The target is a bacterial HIT domain-containing protein.

Target sequence: MTDCVFCRIIATELPADVVAEDDEFLAFRDVQPRAKTHVLIVPKLHVDNLDGWLASGGSSDRMLTFVTTIAAQEGVSGRYRLITNVGEDAGQTVPHLHWHVLAGPRLPGF

Starting minibinder sequence: NKKKKKFEKYKDDLSVKKFEKALKKKIEKFKEEGDSKFSDRFLELFQKFFVKKFKKEVEKAKSEEEYEKVFEKLLKDFDEDLELLNYSQ

A model of the two together, with the target as the first chain:
Amino acid sequence: MTDCVFCRIIATELPADVVAEDDEFLAFRDVQPRAKTHVLIVPKLHVDNLDGWLASGGSSDRMLTFVTTIAAQEGVSGRYRLITNVGEDAGQTVPHLHWHVLAGPRLPGF
Amino acid sequence: NKKKKKFEKYKDDLSVKKFEKALKKKIEKFKEEGDSKFSDRFLELFQKFFVKKFKKEVEKAKSEEEYEKVFEKLLKDFDEDLELLNYSQ
Repeated sequence: MTDCVFCRIIATELPADVVAEDDEFLAFRDVQPRAKTHVLIVPKLHVDNLDGWLASGGSSDRMLTFVTTIAAQEGVSGRYRLITNVGEDAGQTVPHLHWHVLAGPRLPGF
Repeated sequence: NKKKKKFEKYKDDLSVKKFEKALKKKIEKFKEEGDSKFSDRFLELFQKFFVKKFKKEVEKAKSEEEYEKVFEKLLKDFDEDLELLNYSQ
């Protein structure tokens, strides 16, 4: 088995509730949602985190445009929280860059 | 041949229902024992994914031995893959 759970989801080796995708990115619902809307957004390219994405030369404009497209598709434009954790100390458990799009009443505090 | 016809009937509705029932039992046990908060929506999708996988794999089985190997393998894969998906995000 490949070690990265998100790479396996991208390759359709594991199932996911896919919201949308394009040639660079995939959006799917978190399996353990923490809010009414909880969507994960990942690049199809495996990079460990945001630092790795920038080092790879990836387009942050494309990535953030995809994020805002998903927020609009979910009906949460202007009312969502966007999080990415960089490193284990920050709570990153899957070493593949992913964003959480969270929305709904009473989002968890910092 | 008589043995082949019996095996093909076994592969159809009955075997898929048996596999699906086994997965439902695994999900019920996982919910009772697990600390995980997997959504019901995801668990249903996960179960359907494996039922589809079983239907595909069992079609390739040419004997009861091959059927049993597919059955056991996919039940094991189900457990292993669910554990991988039990990630905290």

All structures and effects reported here are computed predictions, not measurements.

## Variant 1

Substituting S39->F + F42->L in the binder gave a large predicted loss. Loop residue S39 had made a backbone-to-backbone hydrogen bond with target V31 and packed against target P33, whereas F39 only grazed target Q32. In helix 2, L42 still touched V31. The lost loop contacts may have been costly, but the two substitutions could not be judged separately.

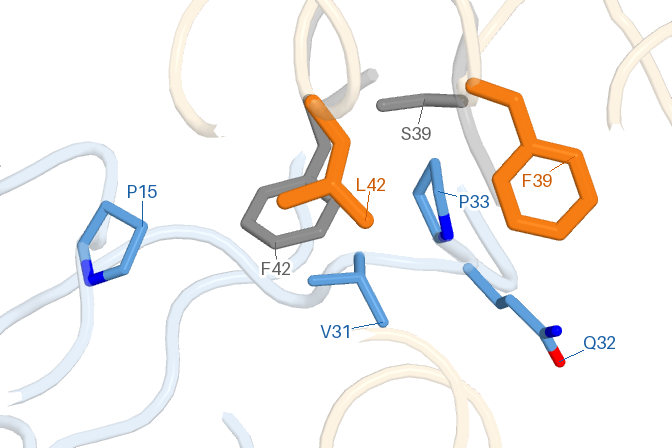
S39->F + F42->L near target V31, Q32 and P33, with old side chains in gray, new ones in orange and target residues in blue. Only one of the repeated predictions is pictured each time, with dashes for its possible hydrogen bonds; the text goes by what most predictions agree on, which may be fewer bonds.

## Variant 2

F49->I, in binder helix 2, led to a predicted loss. The phenylalanine had covered target L14 and P15, but isoleucine reached only P15, and the salt bridge from binder D81 to target R8 also disappeared. A shorter, branched side chain probably fitted this nonpolar patch less well than a flat ring.

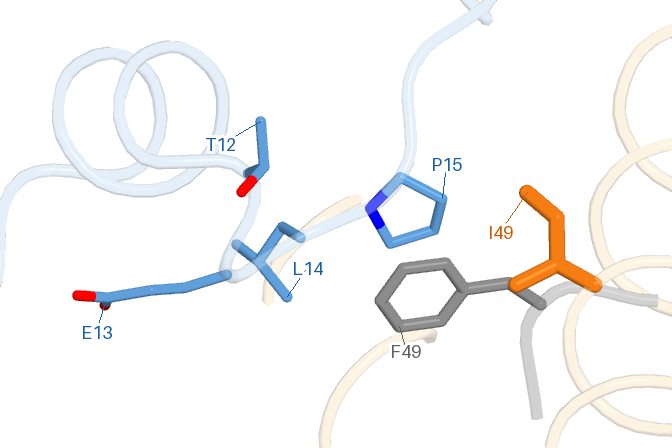
F49->I beside target E13, L14 and P15.

## Variant 3

A predicted loss followed Q89->L at the binder's C-terminus. Q89 had lightly touched target R34, T93, H98 and H100, while leucine packed against target F6 and V31. The binder shifted, and its S39 and L45 lost packing contacts. The new hydrophobic contact seems to have come at the expense of the fit elsewhere.

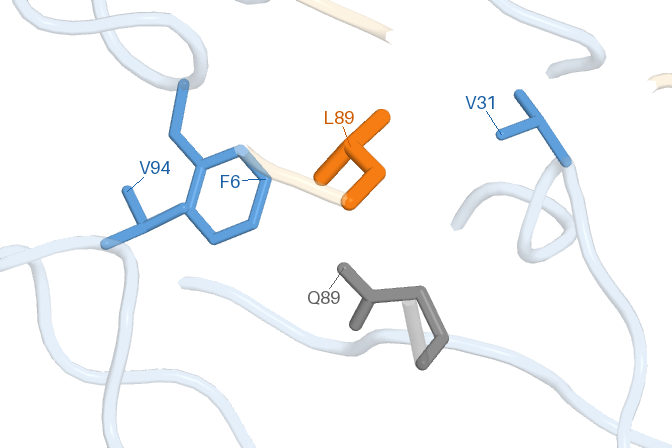
Q89->L near target F6, V31 and V94, with the old binder overlaid on the new pose.

## Variant 4

With L45->Q, the predicted loss was large. This helix 2 leucine had rested on target P15, A16 and D17, but glutamine merely brushed D17. Binder S39 also lost its hold on target V31 and P33. A polar amide was probably a poor replacement for the nonpolar surface that helped seat the helix.

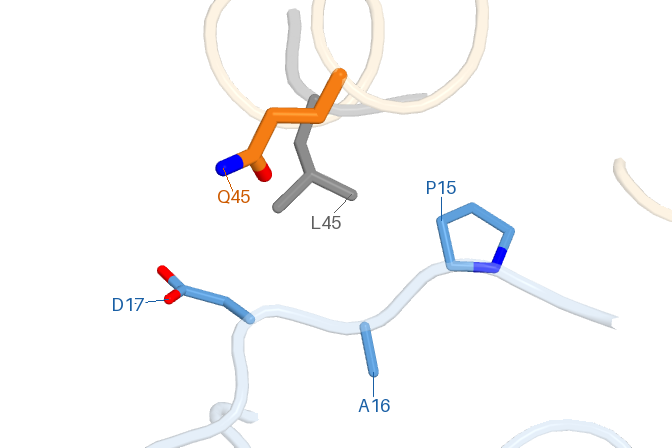
L45->Q beside target P15, A16 and D17.

## Variant 5

N86->K, in binder helix 3, produced a predicted gain. The asparagine had hydrogen-bonded to target Q32, and the lysine did so through its backbone. Binder F38 gained packing on Q32, while binder L85 and Y87 gave up some nonpolar contacts. Lysine formed no salt bridge, and these changes did not clearly explain the gain. This variant became the parent sequence.

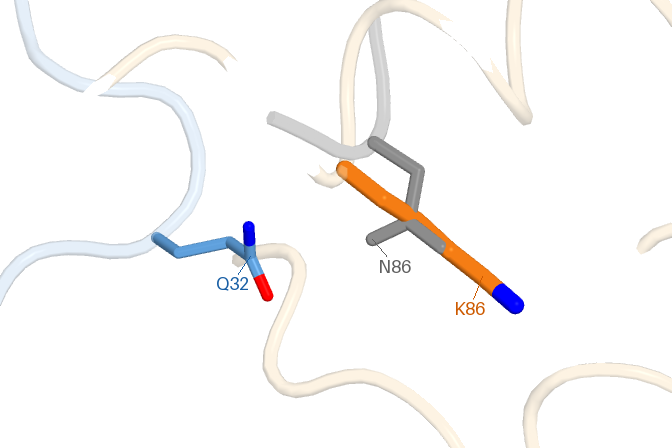
N86->K beside target Q32.

## Variant 6

The pair S88->Y + Q89->L brought a large predicted loss. In the new parent sequence, S88 touched target F6, and the backbone of Q89 hydrogen-bonded to target T93 and H98. Y88 packed on target V5 instead, and L89 made only glancing contacts. Losing the hydrogen bonds of the binder's tail was a plausible cause, though the tyrosine's share was unknown.

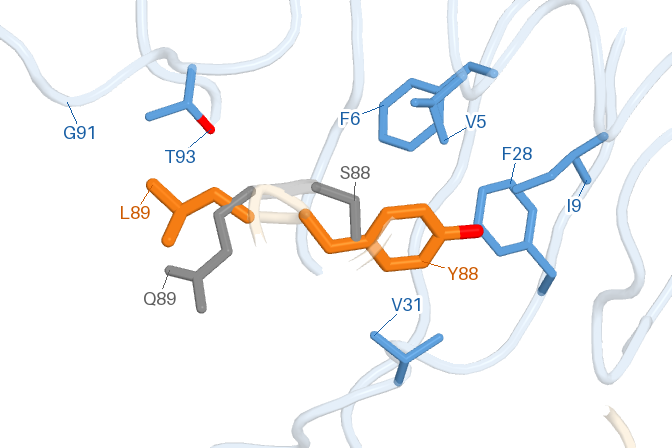
S88->Y + Q89->L near target V5, F6, V31 and T93.

## Variant 7

F49->E resulted in a large predicted loss. The binder's ring now spanned target E13, L14 and P15, of which glutamate retained only P15. The hydrogen bond from binder K86 to target Q32 also vanished. A carboxylate was presumably ill suited to a largely nonpolar patch beside the acidic E13.

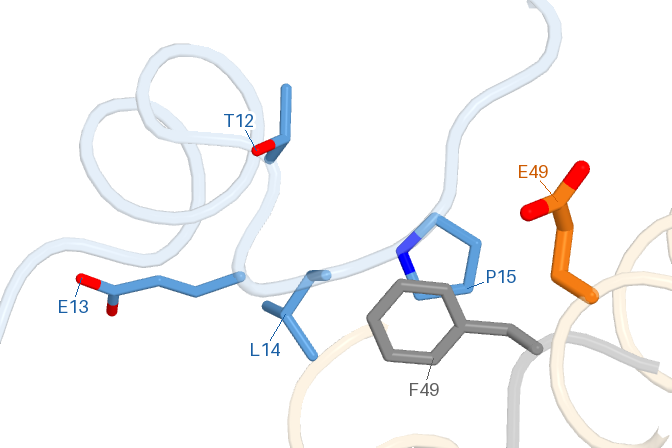
F49->E beside target E13, L14 and P15.

## Variant 8

Combining F46->W + F49->Y in helix 2 gave a predicted loss. W46 added target L14 to the P15 contact made by F46. Y49 hydrogen-bonded to the backbone of target E13, but of its former packing partners kept only P15. Binder K86 again lost its bond to target Q32. The larger aromatics may have disturbed the helix's position, although neither was tested alone.

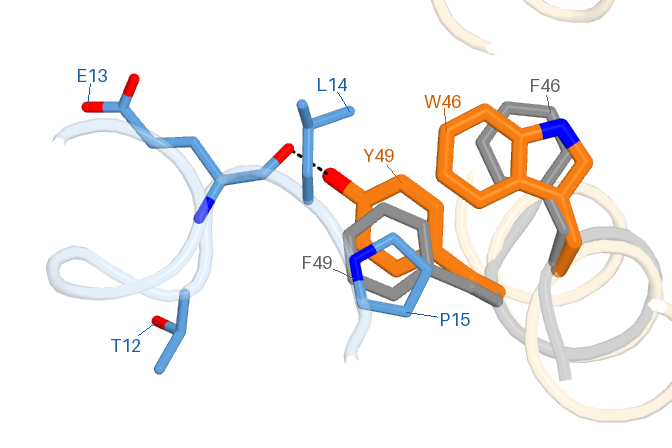
F46->W + F49->Y near target E13, L14 and P15.

## Variant 9

For F42->Q + K86->R, the outcome was a predicted loss. Binder Q42 still touched target V31, and R86 kept the backbone hydrogen bond to target Q32. However, binder S39 lost its bond to V31 and its packing on target P33. The ring at 42 may have supported that nearby loop, but an effect of the arginine could not be excluded.

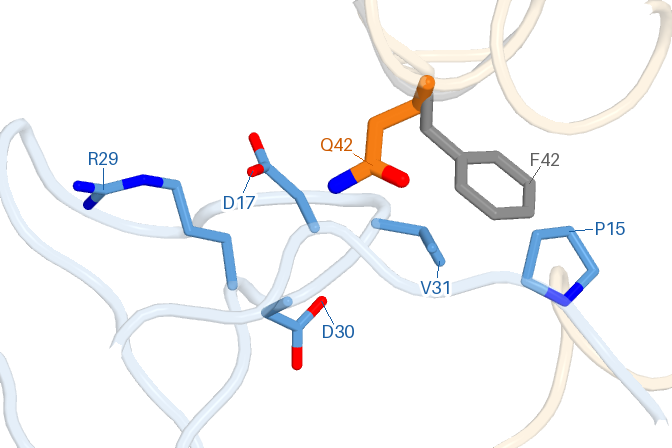
F42->Q near target P15, D17 and V31.

## Variant 10

F38->M + F42->I caused a large predicted loss. Both binder phenylalanines had packed on target V31, with loop residue F38 also reaching target Q32. The variant could not be placed reliably on the target, so its contacts were unknown. Removing both rings may have left too little to hold this part of the interface.

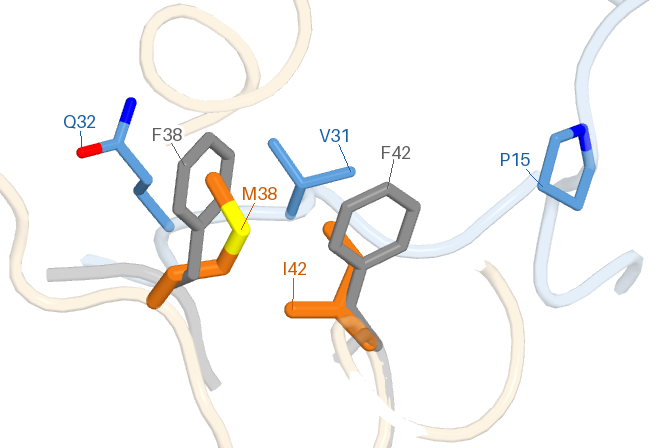
F38->M + F42->I near target P15, V31 and Q32, with the variant overlaid on the parent sequence's pose.

## Variant 11

A large predicted loss came with L45->F + L85->R. In the parent sequence, L45 touched target D17, and L85 in helix 3 packed on target V5. The modelled binding arrangement was too uncertain to interpret. Extra bulk at 45, a charge facing a nonpolar surface at 85, or both could have been responsible.

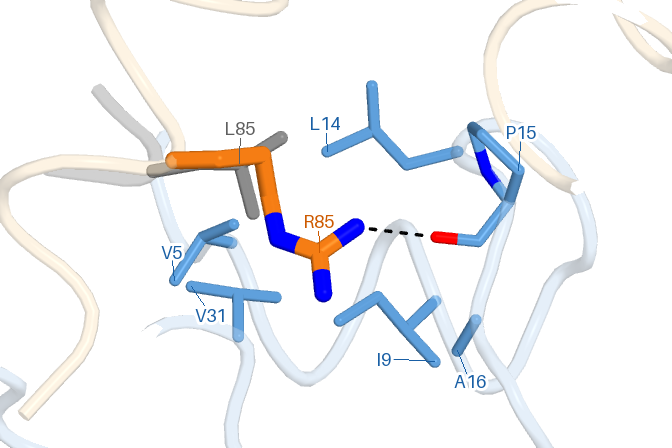
L85->R near target V5, I9 and L14.

## Variant 12

F49->L gave a large predicted loss. Leucine kept target L14 and P15 but no longer packed on E13. A few contacts appeared elsewhere, while binder S39 lost target V31 and P33, and binder Y87 lost its backbone hydrogen bond to target T93. Hydrophobicity alone was apparently insufficient at 49, where the ring's shape may have helped position the whole binder.

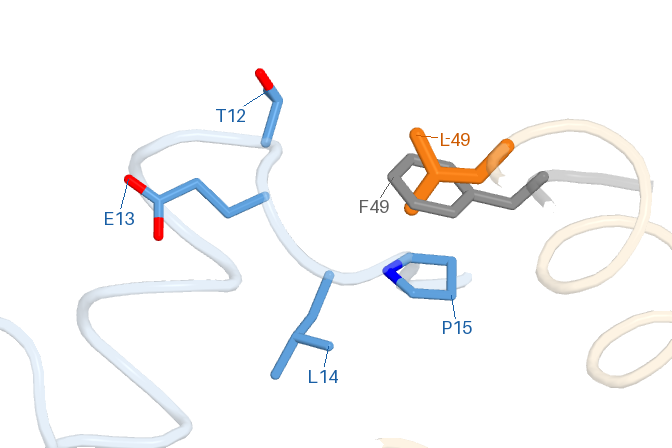
F49->L beside target E13, L14 and P15.

## Variant 13

Changing F42->M yielded a predicted loss. Methionine preserved the contact with target V31 and also reached target P15, while binder S39 stopped packing on target P33. Touching an additional residue was not enough, perhaps because a flexible chain offered less support than a rigid ring.

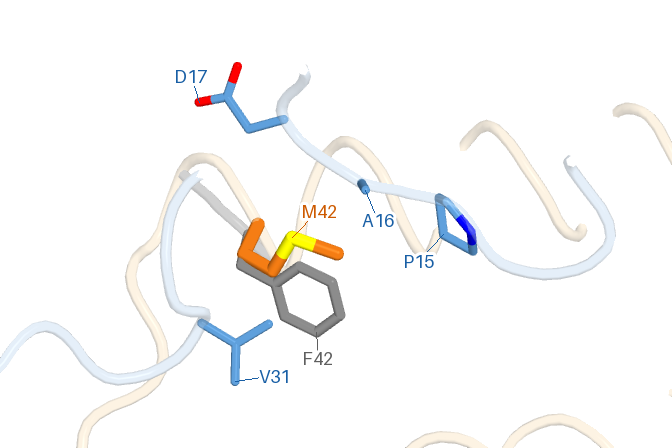
F42->M near target P15 and V31.

## Variant 14

Changing F42->Y yielded a predicted gain. Tyrosine kept the packing on target V31, added packing on target P15 and hydrogen-bonded to the P15 backbone. Proline has no backbone NH, but its carbonyl can accept a bond from a hydroxyl. Keeping the ring while adding this directional contact probably accounted for the gain. The variant became the parent sequence, now carrying Y42 and K86.

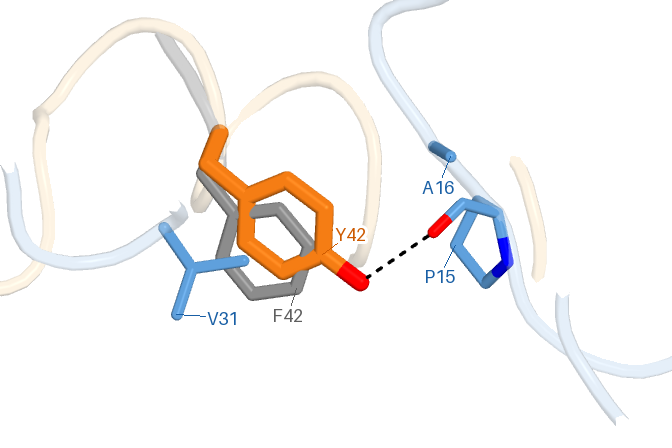
F42->Y near target P15, A16 and V31.

## Variant 15

Together, K37->N + S88->M gave a predicted gain. Binder loop residue 37 made a backbone hydrogen bond to target Q32 both before and after. In the tail, S88 had touched only target F6, whereas methionine packed against V5, F6 and V94. Better filling of this hydrophobic site was a plausible explanation, though neither substitution was isolated. Both were carried into the parent sequence.

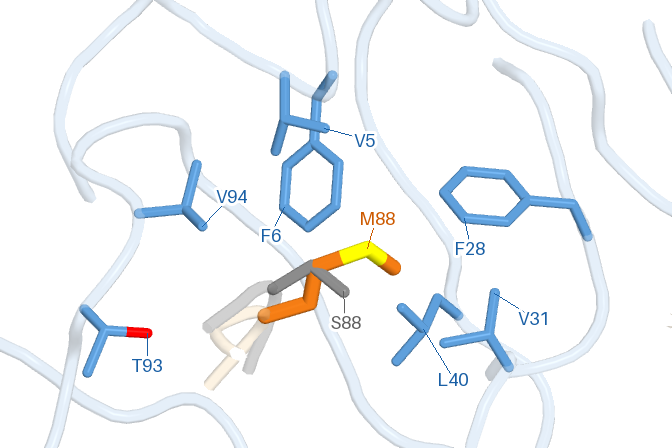
S88->M among target V5, F6 and V94.

## Variant 16

Y42->Q led to a large predicted loss. Glutamine kept the contact with target V31 but lost both the packing on target P15 and the hydrogen bond to its backbone. An amide can donate hydrogen bonds too, but it apparently lacked the reach and broad packing face of the binder's tyrosine.

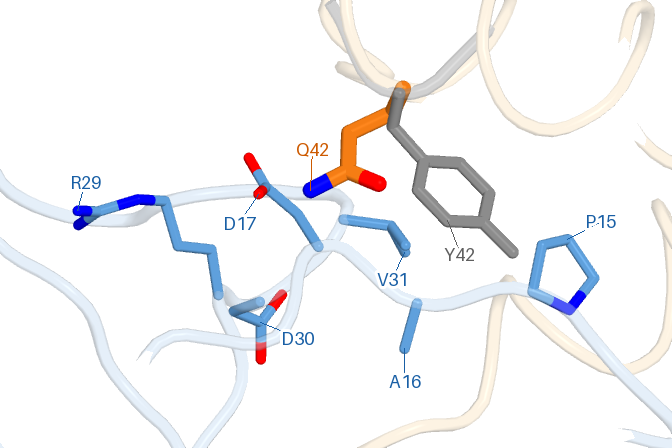
Y42->Q near target P15, D17 and V31.

## Variant 17

Y42->N + D81->A showed a large predicted loss. N42 touched target V31 but lost both interactions with target P15. In helix 3, A81 gave up the salt bridge to target R8 and scarcely reached target L14. Binder N37 and K86 also lost their bonds to target Q32. Removing tyrosine had already been costly alone, so the salt bridge's own value remained unclear.

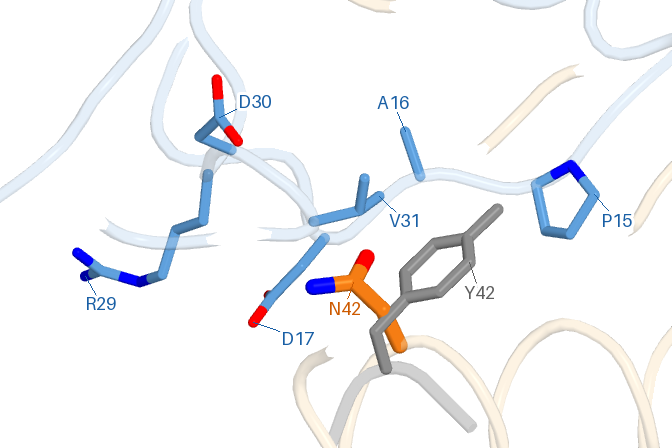
Y42->N near target P15, D17 and V31.

## The resulting design

The best design was variant 15, carrying K37->N + F42->Y + N86->K + S88->M. It showed a large predicted gain over the starting binder, and its interface was modelled with confidence.

Final sequence: NKKKKKFEKYKDDLSVKKFEKALKKKIEKFKEEGDSNFSDRYLELFQKFFVKKFKKEVEKAKSEEEYEKVFEKLLKDFDEDLELLKYMQ

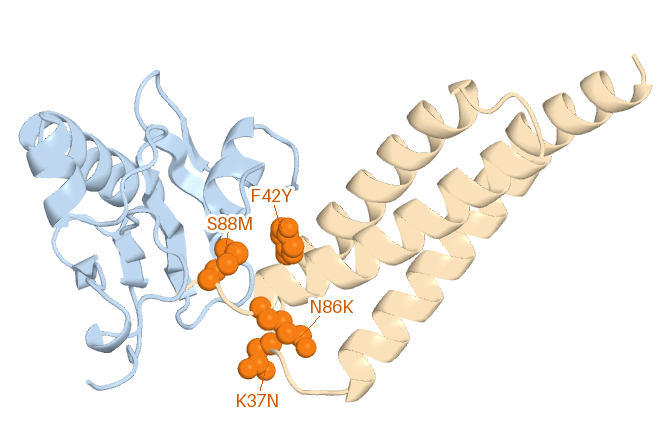
The final complex, with the target in pale blue, the binder in pale orange and side chains that differ from the start as orange spheres.

## What the predictions favored

Along target E13 to D17, the predictions favored aromatic and nonpolar side chains from binder helix 2. The clearest preference was tyrosine at 42, spanning target P15 and V31 and bonding to the P15 backbone. Phenylalanine was preferred at 49 and leucine at 45, with F46 also resting on P15. Binder R41 and D81 formed salt bridges to target D17 and R8, though neither was tested alone.

At target V31 to P33, the favored designs kept the ring of binder F38, the small S39 and backbone hydrogen bonds from positions 37, 39 and 86. Lysine was preferred to asparagine at 86, for unclear reasons. In the binder's tail, methionine at 88, introduced together with N37, covered target V5, F6 and V94, while the backbones of Y87 and Q89 bonded to the target around T93.

The predictions argued against aliphatic or acidic residues at 49, methionine or glutamine at 42, glutamine at 45 and leucine at 89. Extra bulk at 39 or 46 and arginine at 85 fared poorly, but only in pairs. Several variants added a contact and still showed a predicted loss, so the favored pattern was to add packing or a hydrogen bond while preserving the existing rings and backbone bonds.